# Minibinder mutations against NsrR

The target was the bacterial HTH-type transcriptional regulator NsrR.

Target sequence: MRLTLYTDYSLRTLIYLGAKEDGQLSTIQEISEAYNISKNHLMKVTHQLGLLGYIETIRGRGGGIRLAIDPKSITIGEIVRHTEEDFHLVECFDKENNLCKIAPECQLKGVLYEALQAYLTVLDRYTLDDFLHSKEKLMALLLGK

Starting binder sequence: DEERERLFRKIKRLLKRIEKLIEGDGSSEDFREIYKRLQKQFEEIEEYPVGDADYRFLLKALIRFIKVIEKENRRR

In silico complex, binder last:
Amino acid sequence: MRLTLYTDYSLRTLIYLGAKEDGQLSTIQEISEAYNISKNHLMKVTHQLGLLGYIETIRGRGGGIRLAIDPKSITIGEIVRHTEEDFHLVECFDKENNLCKIAPECQLKGVLYEALQAYLTVLDRYTLDDFLHSKEKLMALLLGK
Amino acid sequence: DEERERLFRKIKRLLKRIEKLIEGDGSSEDFREIYKRLQKQFEEIEEYPVGDADYRFLLKALIRFIKVIEKENRRR
């Protein structure tokens, strides 16, 4: 099982924004430098996070981005569910494109589904806030040279 | 069970509401893409429910998305 770069960068962006002082705006340039992630990827990531309601963008000069949600109110599992397109570990999870001829009788599908549920259940135990307790330490690492 | 069925009906209503909010041109190839992803997630949860948690997370995402769409529509 492998998370996409979009999900990875989304989680990193949300952690960066959560580690900022309340109400502070961040630029794509700041986040790009903090994580060494290209500005093109971050433009796409932040646009999608805005459409999902996780961040808000303040347009114009002196604008930027900040969290639009309370980090205590959202779990890592929720974020992953909405930044991944699917969790099709094998062909038979994709109902529309399943060419596996044994799919109606396949017990392996049930086992792999159980594994996916265990993965998501672990992530559902943690809020975004759970990773923000050491904001000064996080910012020192992210902004350190 | 009965709680799952209530969540299911509410999600269907919100999906239809979103479809109407993004109906028409001009706003929202991006909104249409997000809508299709959320609709696909709903279909997959129906096939492999984890219990009520997946419906609750999807419901929260739909409510947030509606607020985003409505805010952007007012700005235009």

All structures and binding effects below were predicted by a model, so experiments might show something different.

## V50Q

V50Q, in the loop between the binder's second and third helices, left predicted affinity about the same. The valine had rested against the target's Q117, and the glutamine kept that contact while also reaching Y113. A longer, polar side chain evidently fitted here, but the extra contact brought no benefit, and V50 stayed.

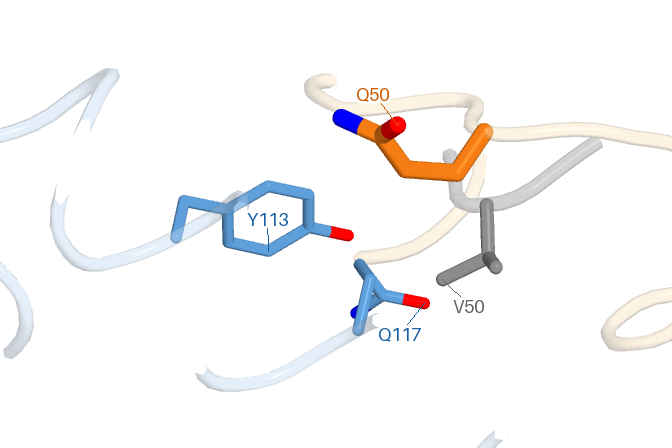
V50Q beside the target's Y113 and Q117, with the old side chain in gray, the new one in orange and target residues in blue. These views use one predicted model apiece and draw its polar contacts as dashes; the text goes by what most predictions agree on, which may be fewer bonds.

## F57K

With F57K, in helix 3 of the binder, predicted affinity decreased. The phenylalanine had lain against the target's E78, R81 and D124, whereas the lysine could not be placed reliably. Lysine might seem a natural partner for those acidic residues, but a flat ring can cover the hydrocarbon parts of charged side chains in a way that a flexible chain cannot. Losing that packing was a plausible cause, and the mutation was dropped.

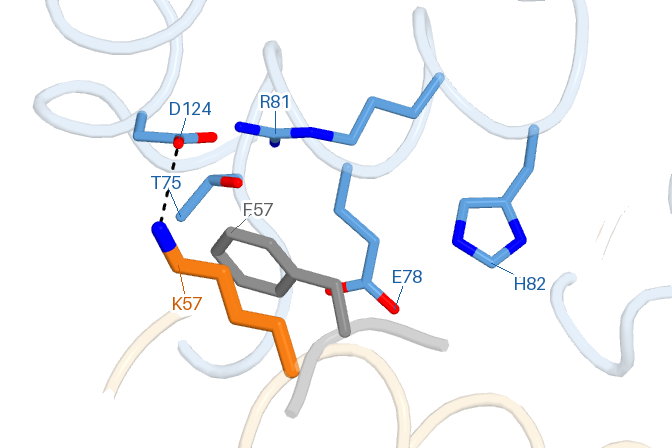
F57K with the target's T75, E78, R81, H82 and D124.

## E47H

The E47H variant, altered in the binder's helix 2, ranked about level with the starting design. The glutamate had formed a salt bridge with the target's K109 and leaned on K95. Histidine gave up the salt bridge but stayed against K95 and hydrogen-bonded to it. One polar interaction may have compensated for the other, and E47 was retained.

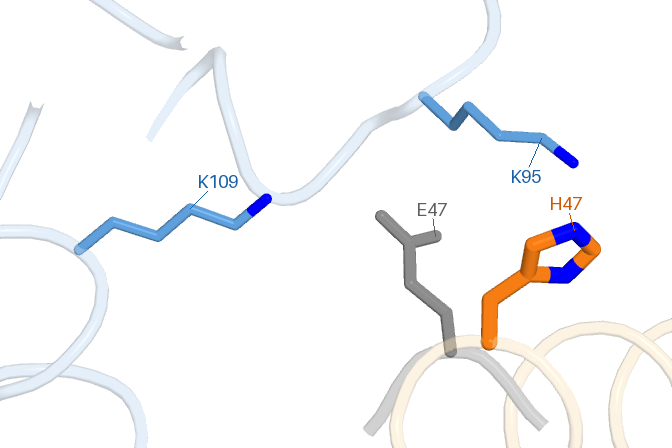
E47H near the target's K95 and K109.

## E47W

E47W, at the same binder position, ranked far worse. In place of the glutamate's contacts with the target's K95 and K109, the model offered no trustworthy position for the tryptophan. Since histidine had been tolerated, losing the negative charge was unlikely to be the whole explanation. The large, mostly nonpolar indole may have been hard to accommodate among the lysines. The starting design remained the best design so far.

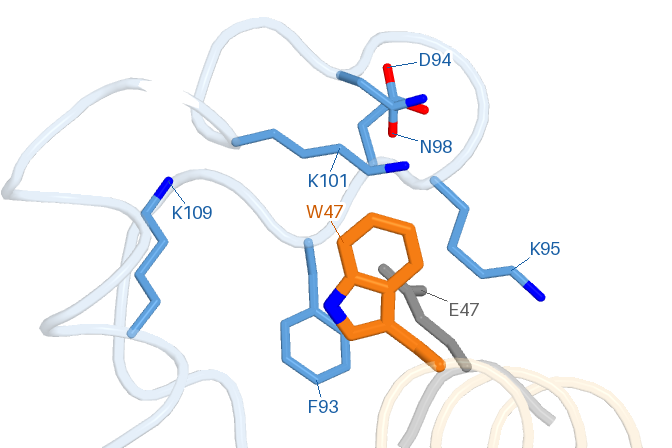
E47W with the target's F93, D94, K95, N98, K101 and K109.

## Q41R

Predicted affinity was essentially unchanged by Q41R in the binder's helix 2. The glutamine had hydrogen-bonded to the target's H82 and to the backbone of R81. Arginine lost these bonds and brought its positive charge near that of R81, but it also lay against the target's F87, and the backbone of binder F57 gained a hydrogen bond to H82. Gains and losses appeared to cancel, so Q41 stayed.

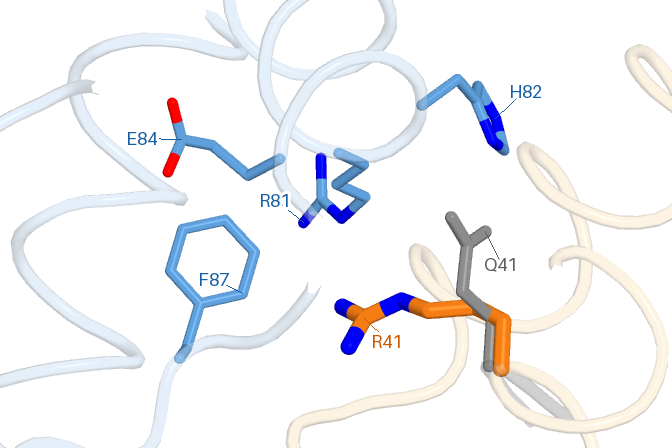
Q41R among the target's R81, H82, E84 and F87.

## R75E

R75E, near the end of the binder's helix 3, made no real difference to the ranking. The arginine had sat near the target's R59, a potentially repulsive pairing. Glutamate removed that pairing but found no lasting partner on the target. Charges at a solvent-exposed edge are often well screened, which could explain the indifference. The mutation was not kept.

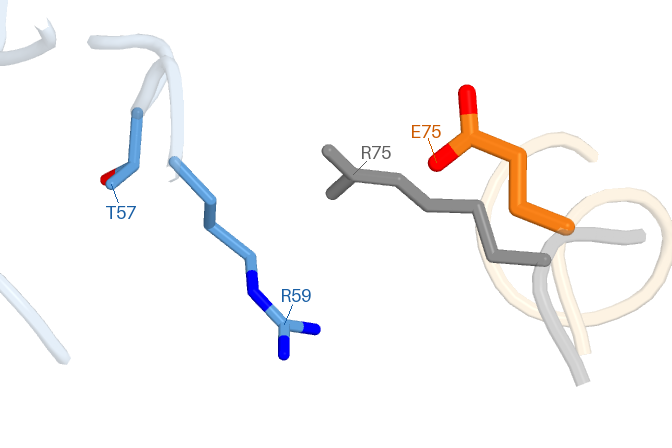
R75E beside the target's T57 and R59.

## E44R

E44R, in the binder's helix 2, increased predicted affinity. The glutamate had hydrogen-bonded to the target's H88, while the arginine only grazed F87. The backbone of binder F57 gained a hydrogen bond to the target's H82, but binder R37 and Q41 lost their bonds to the target backbone at H82 and R81, respectively, and the backbone of binder Y48 lost its bond to Y113.

These contacts did not explain the gain. One possibility is that a positive side chain suited the nearby acidic target loop of E84, E85 and D86 better than a negative one. E44R was carried forward as the best design so far.

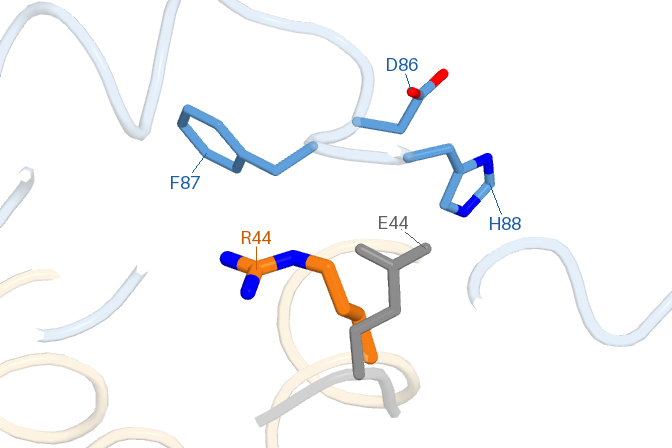
E44R next to the target's D86, F87 and H88.

## D30L

Adding D30L to helix 2 of the E44R binder left the ranking about where it was. The aspartate had hydrogen-bonded to the target's H47 and touched both H47 and L51, whereas leucine kept only the packing against H47. Binder I34 gained contact with the target's Q48, and binder K60 lost its salt bridge to E78. At this stage a nonpolar side chain seemed to serve about as well as the acid, and D30 was retained.

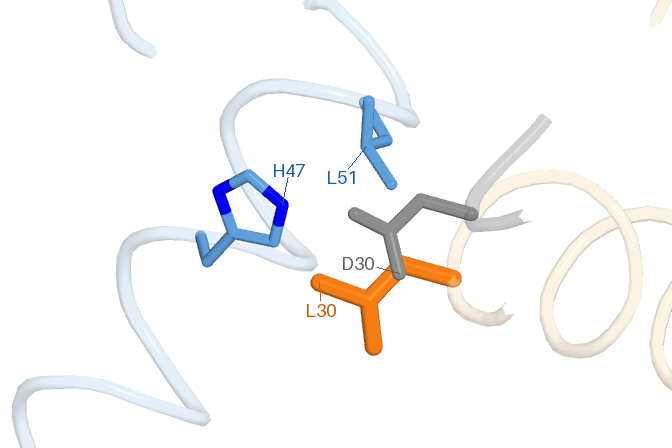
D30L with the target's H47 and L51.

## F31M

The F31M variant, also changed in the binder's helix 2, ranked better than E44R alone. Both phenylalanine and methionine sat against the target's L51, so the visible difference lay next door. Binder D30 gained a salt bridge with the target's K44, along with a hydrogen bond and packing against Q48. The slimmer, more flexible methionine may have preserved the hydrophobic contact while letting its neighbor settle closer to polar partners. E44R+F31M became the best design so far.

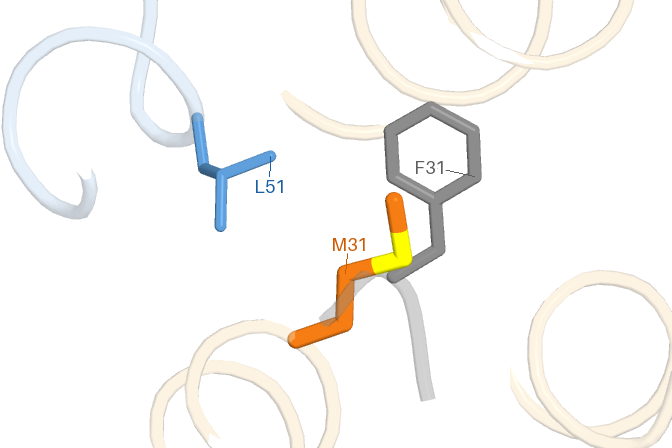
F31M against the target's L51.

## V68N

Predicted affinity increased again with V68N, in the binder's helix 3. Valine had simply touched the target's L51. Asparagine kept that contact and hydrogen-bonded to the backbone of G50 and L51. Those residues lie at the end of a target helix, where carbonyl groups often lack partners, so the amide probably acted as a cap.

Binder E72 also gained a hydrogen bond and packing with the target's H47, while the salt bridge from binder K60 to E78 was absent. The mutation was kept, making E44R+F31M+V68N the best design so far.

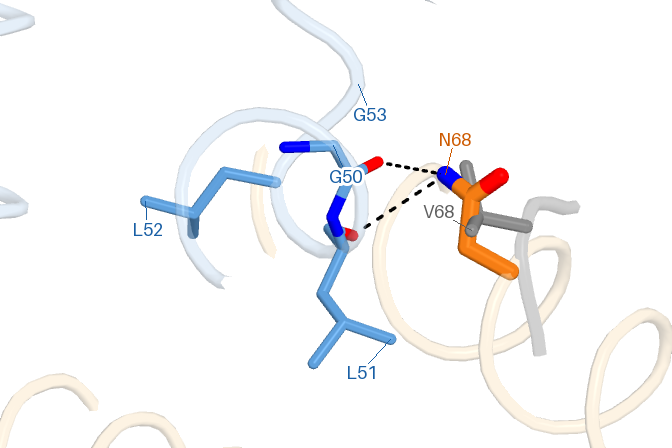
V68N alongside the target's G50, L51, L52 and G53.

## D30Q

D30Q lowered the predicted affinity of this triple mutant. By now the binder's aspartate formed a salt bridge with the target's K44 and hydrogen bonds to H47 and Q48. Glutamine touched the same residues and still bonded to Q48, but lost the salt bridge and the bond to H47. Binder E72 also stopped packing against H47.

The earlier tolerance of leucine was seen before the K44 salt bridge had formed, which suggests that the charge mattered once it had a partner. D30 stayed.

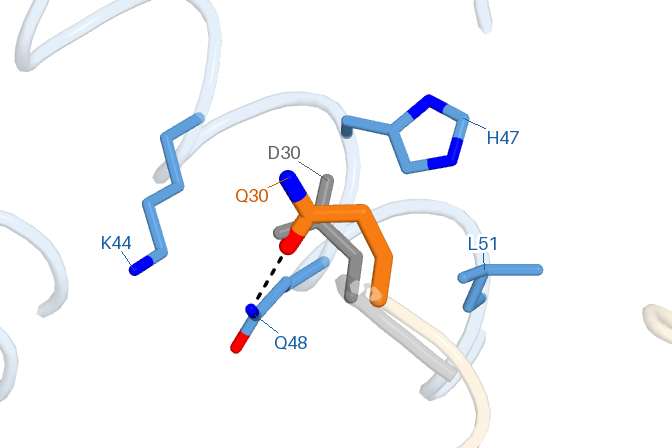
D30Q with the target's K44, H47, Q48 and L51.

## N68W

N68W, in the binder's helix 3, ranked worse than the best design so far. Tryptophan lay against the target's H47 and L51 but gave up the asparagine's backbone hydrogen bonds, and binder E72 lost its bond to H47. Farther away, binder R37 and R44 lost interactions with the target's E85, and R44 came near the positive R81. Binder V50 and F57 picked up contacts with the target's L120 and T75, respectively.

Asparagine had now outranked both a small and a large hydrophobic residue, pointing to backbone hydrogen bonding as its advantage. It was retained.

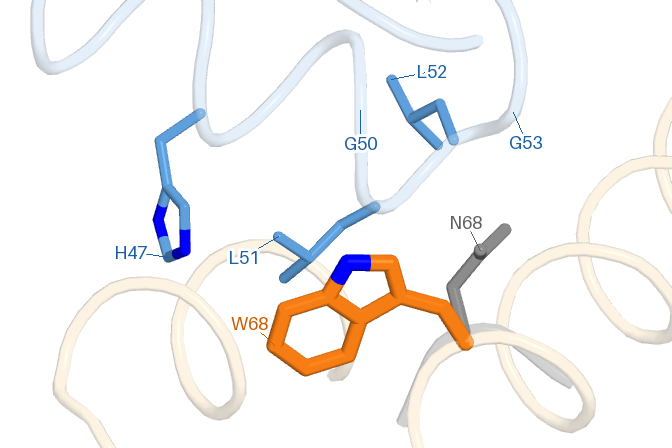
N68W near the target's H47, G50, L51, L52 and G53.

## K40R

The conservative K40R mutation in the binder's helix 2 had no clear effect on predicted affinity. Lysine had rested against the target's E85, which the arginine only brushed. Binder R37 gained a salt bridge to E85, while binder R44 lost its hydrogen bond to that residue's backbone. The basic side chains seemed merely to trade roles around the same acid, and K40 was kept.

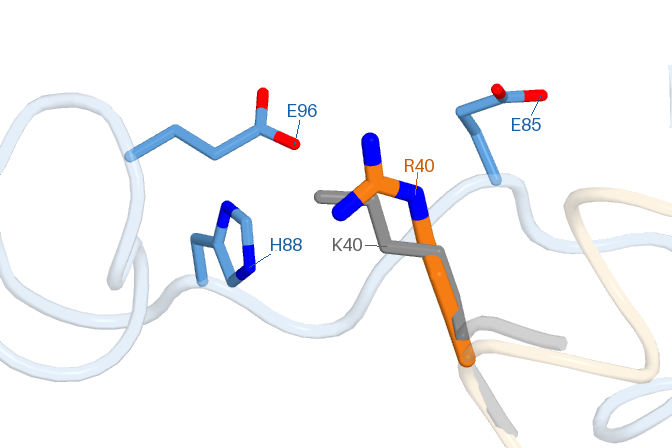
K40R with the target's E85, H88 and E96.

## Q41R on E44R+F31M+V68N

Q41R, tried this time on the triple mutant, decreased predicted affinity. Like the glutamine, the arginine touched the target's R81 and hydrogen-bonded to H82, but it placed a positive charge beside R81. Binder R37 lost contact with the target's E84, binder R44 with F87, and binder E47 lost its salt bridge to K109.

The same mutation had been neutral when binder position 44, one helical turn away, was a glutamate. With arginine there, further positive charge may have crowded this face of the helix. Q41 remained in place.

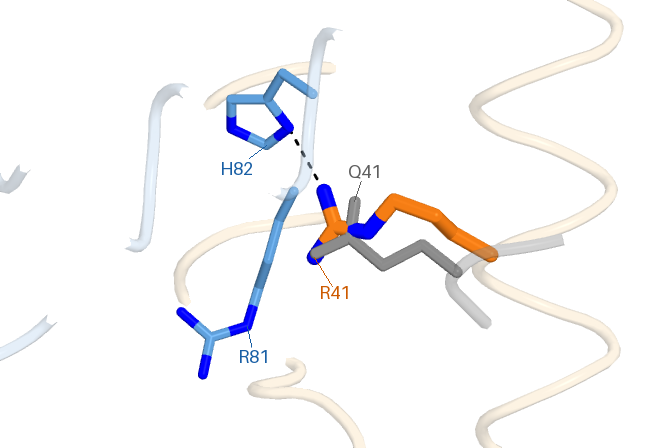
Q41R beside the target's R81 and H82.

## R56Q

The ranking held steady with R56Q in the binder's helix 3. Neither arginine nor glutamine made a persistent contact with the target, consistent with a position outside the interface. The mutation was not carried forward.

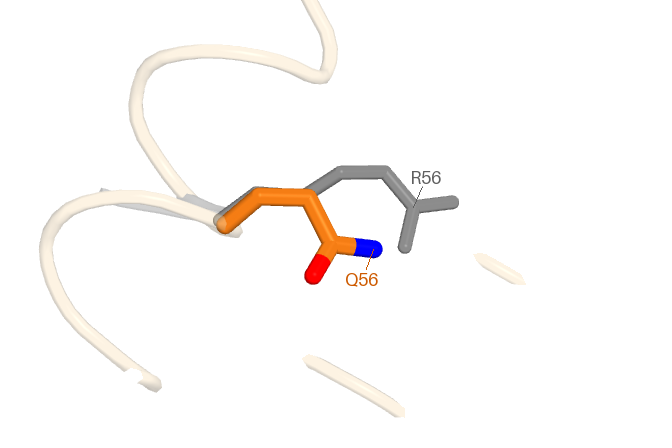
R56Q, with no target residue near enough to be drawn.

## R64E

Reversing a charge in the binder's helix 3 with R64E gave about the same predicted affinity. The arginine had formed a salt bridge with the target's E78 and touched I69, whereas glutamate made only glancing contact with L51, L52 and G53. Binder K60 took up a salt bridge with E78, which may have covered the loss.

Binder F57 also gained contact with the target's T75, while binder R44 lost its interactions with the E85 backbone and F87 and approached R81. With no net benefit, R64 stayed.

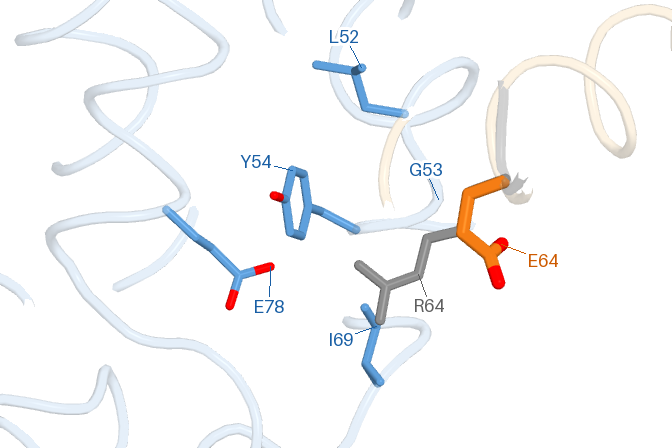
R64E with the target's L52, G53, Y54, I69 and E78.

## D30T

D30T, in the binder's helix 2, ranked worse. Threonine kept the aspartate's hydrogen bond to the target's H47 and lay against H47, Q48 and L51, but lost the K44 salt bridge and the hydrogen bond to Q48. Glutamine and threonine had thus each preserved a different hydrogen bond, and both had given up the salt bridge, supporting the inference that the negative charge was important in this background. D30 was kept.

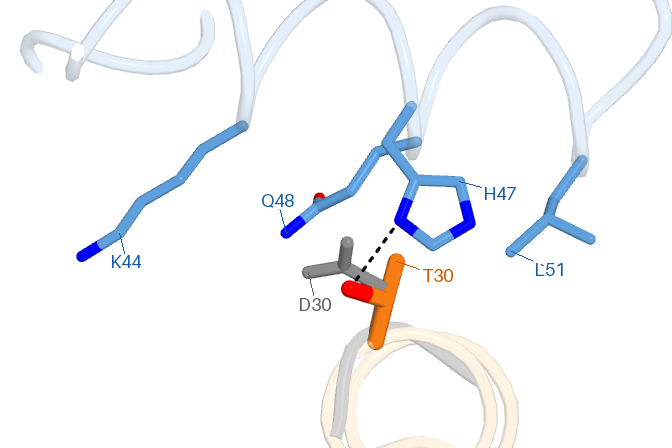
D30T with the target's K44, H47, Q48 and L51.

## E44R+F31M+V68N

The best design overall was E44R+F31M+V68N. It ranked far better than the starting design, and its interface was predicted with confidence.

Final binder sequence: DEERERLFRKIKRLLKRIEKLIEGDGSSEDMREIYKRLQKQFERIEEYPVGDADYRFLLKALIRFIKNIEKENRRR

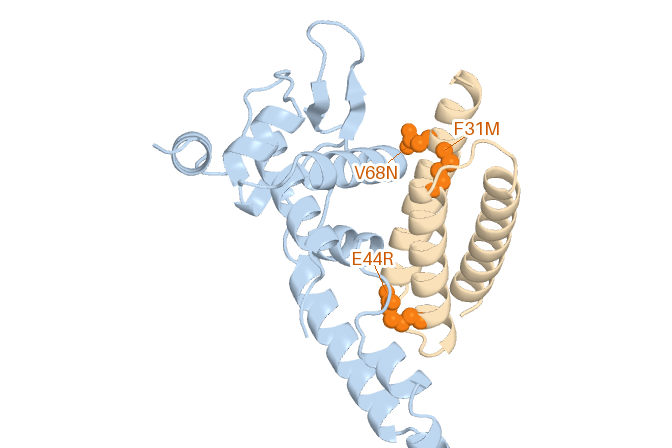
The final complex, with the target in pale blue, the binder in pale orange and the side chains that differ from the start as orange spheres.

## What the predictions favor against NsrR

Around the target's L51, the predictions favored hydrophobic packing bordered by well-placed polar groups. Binder M31, I34 and F65 covered this leucine, with flexible methionine preferred to phenylalanine at position 31. Binder position 68 did best with a small amide able to bond to the target backbone at G50 and L51. At binder position 30, aspartate was preferred once it could pair with the target's K44 as well as H47 and Q48.

Near the target's E78, R81 and H82, the predictions favored an aromatic ring over lysine at binder position 57, and a neutral hydrogen-bonding glutamine at 41. Binder D54 paired with R81, although it was never varied. The target's acidic loop around E85 was met by binder R37, K40 and R44, with arginine preferred to glutamate at 44. Binder position 47 accepted glutamate or histidine near the target's lysines, while the tested mutations at 50, 56, 64 and 75 mattered little.

The changes to avoid, according to these predictions, were tryptophan at binder position 47 above all, tryptophan at 68, lysine at 57, arginine at 41 alongside R44, and removal of the charge at 30 once its salt bridge had formed.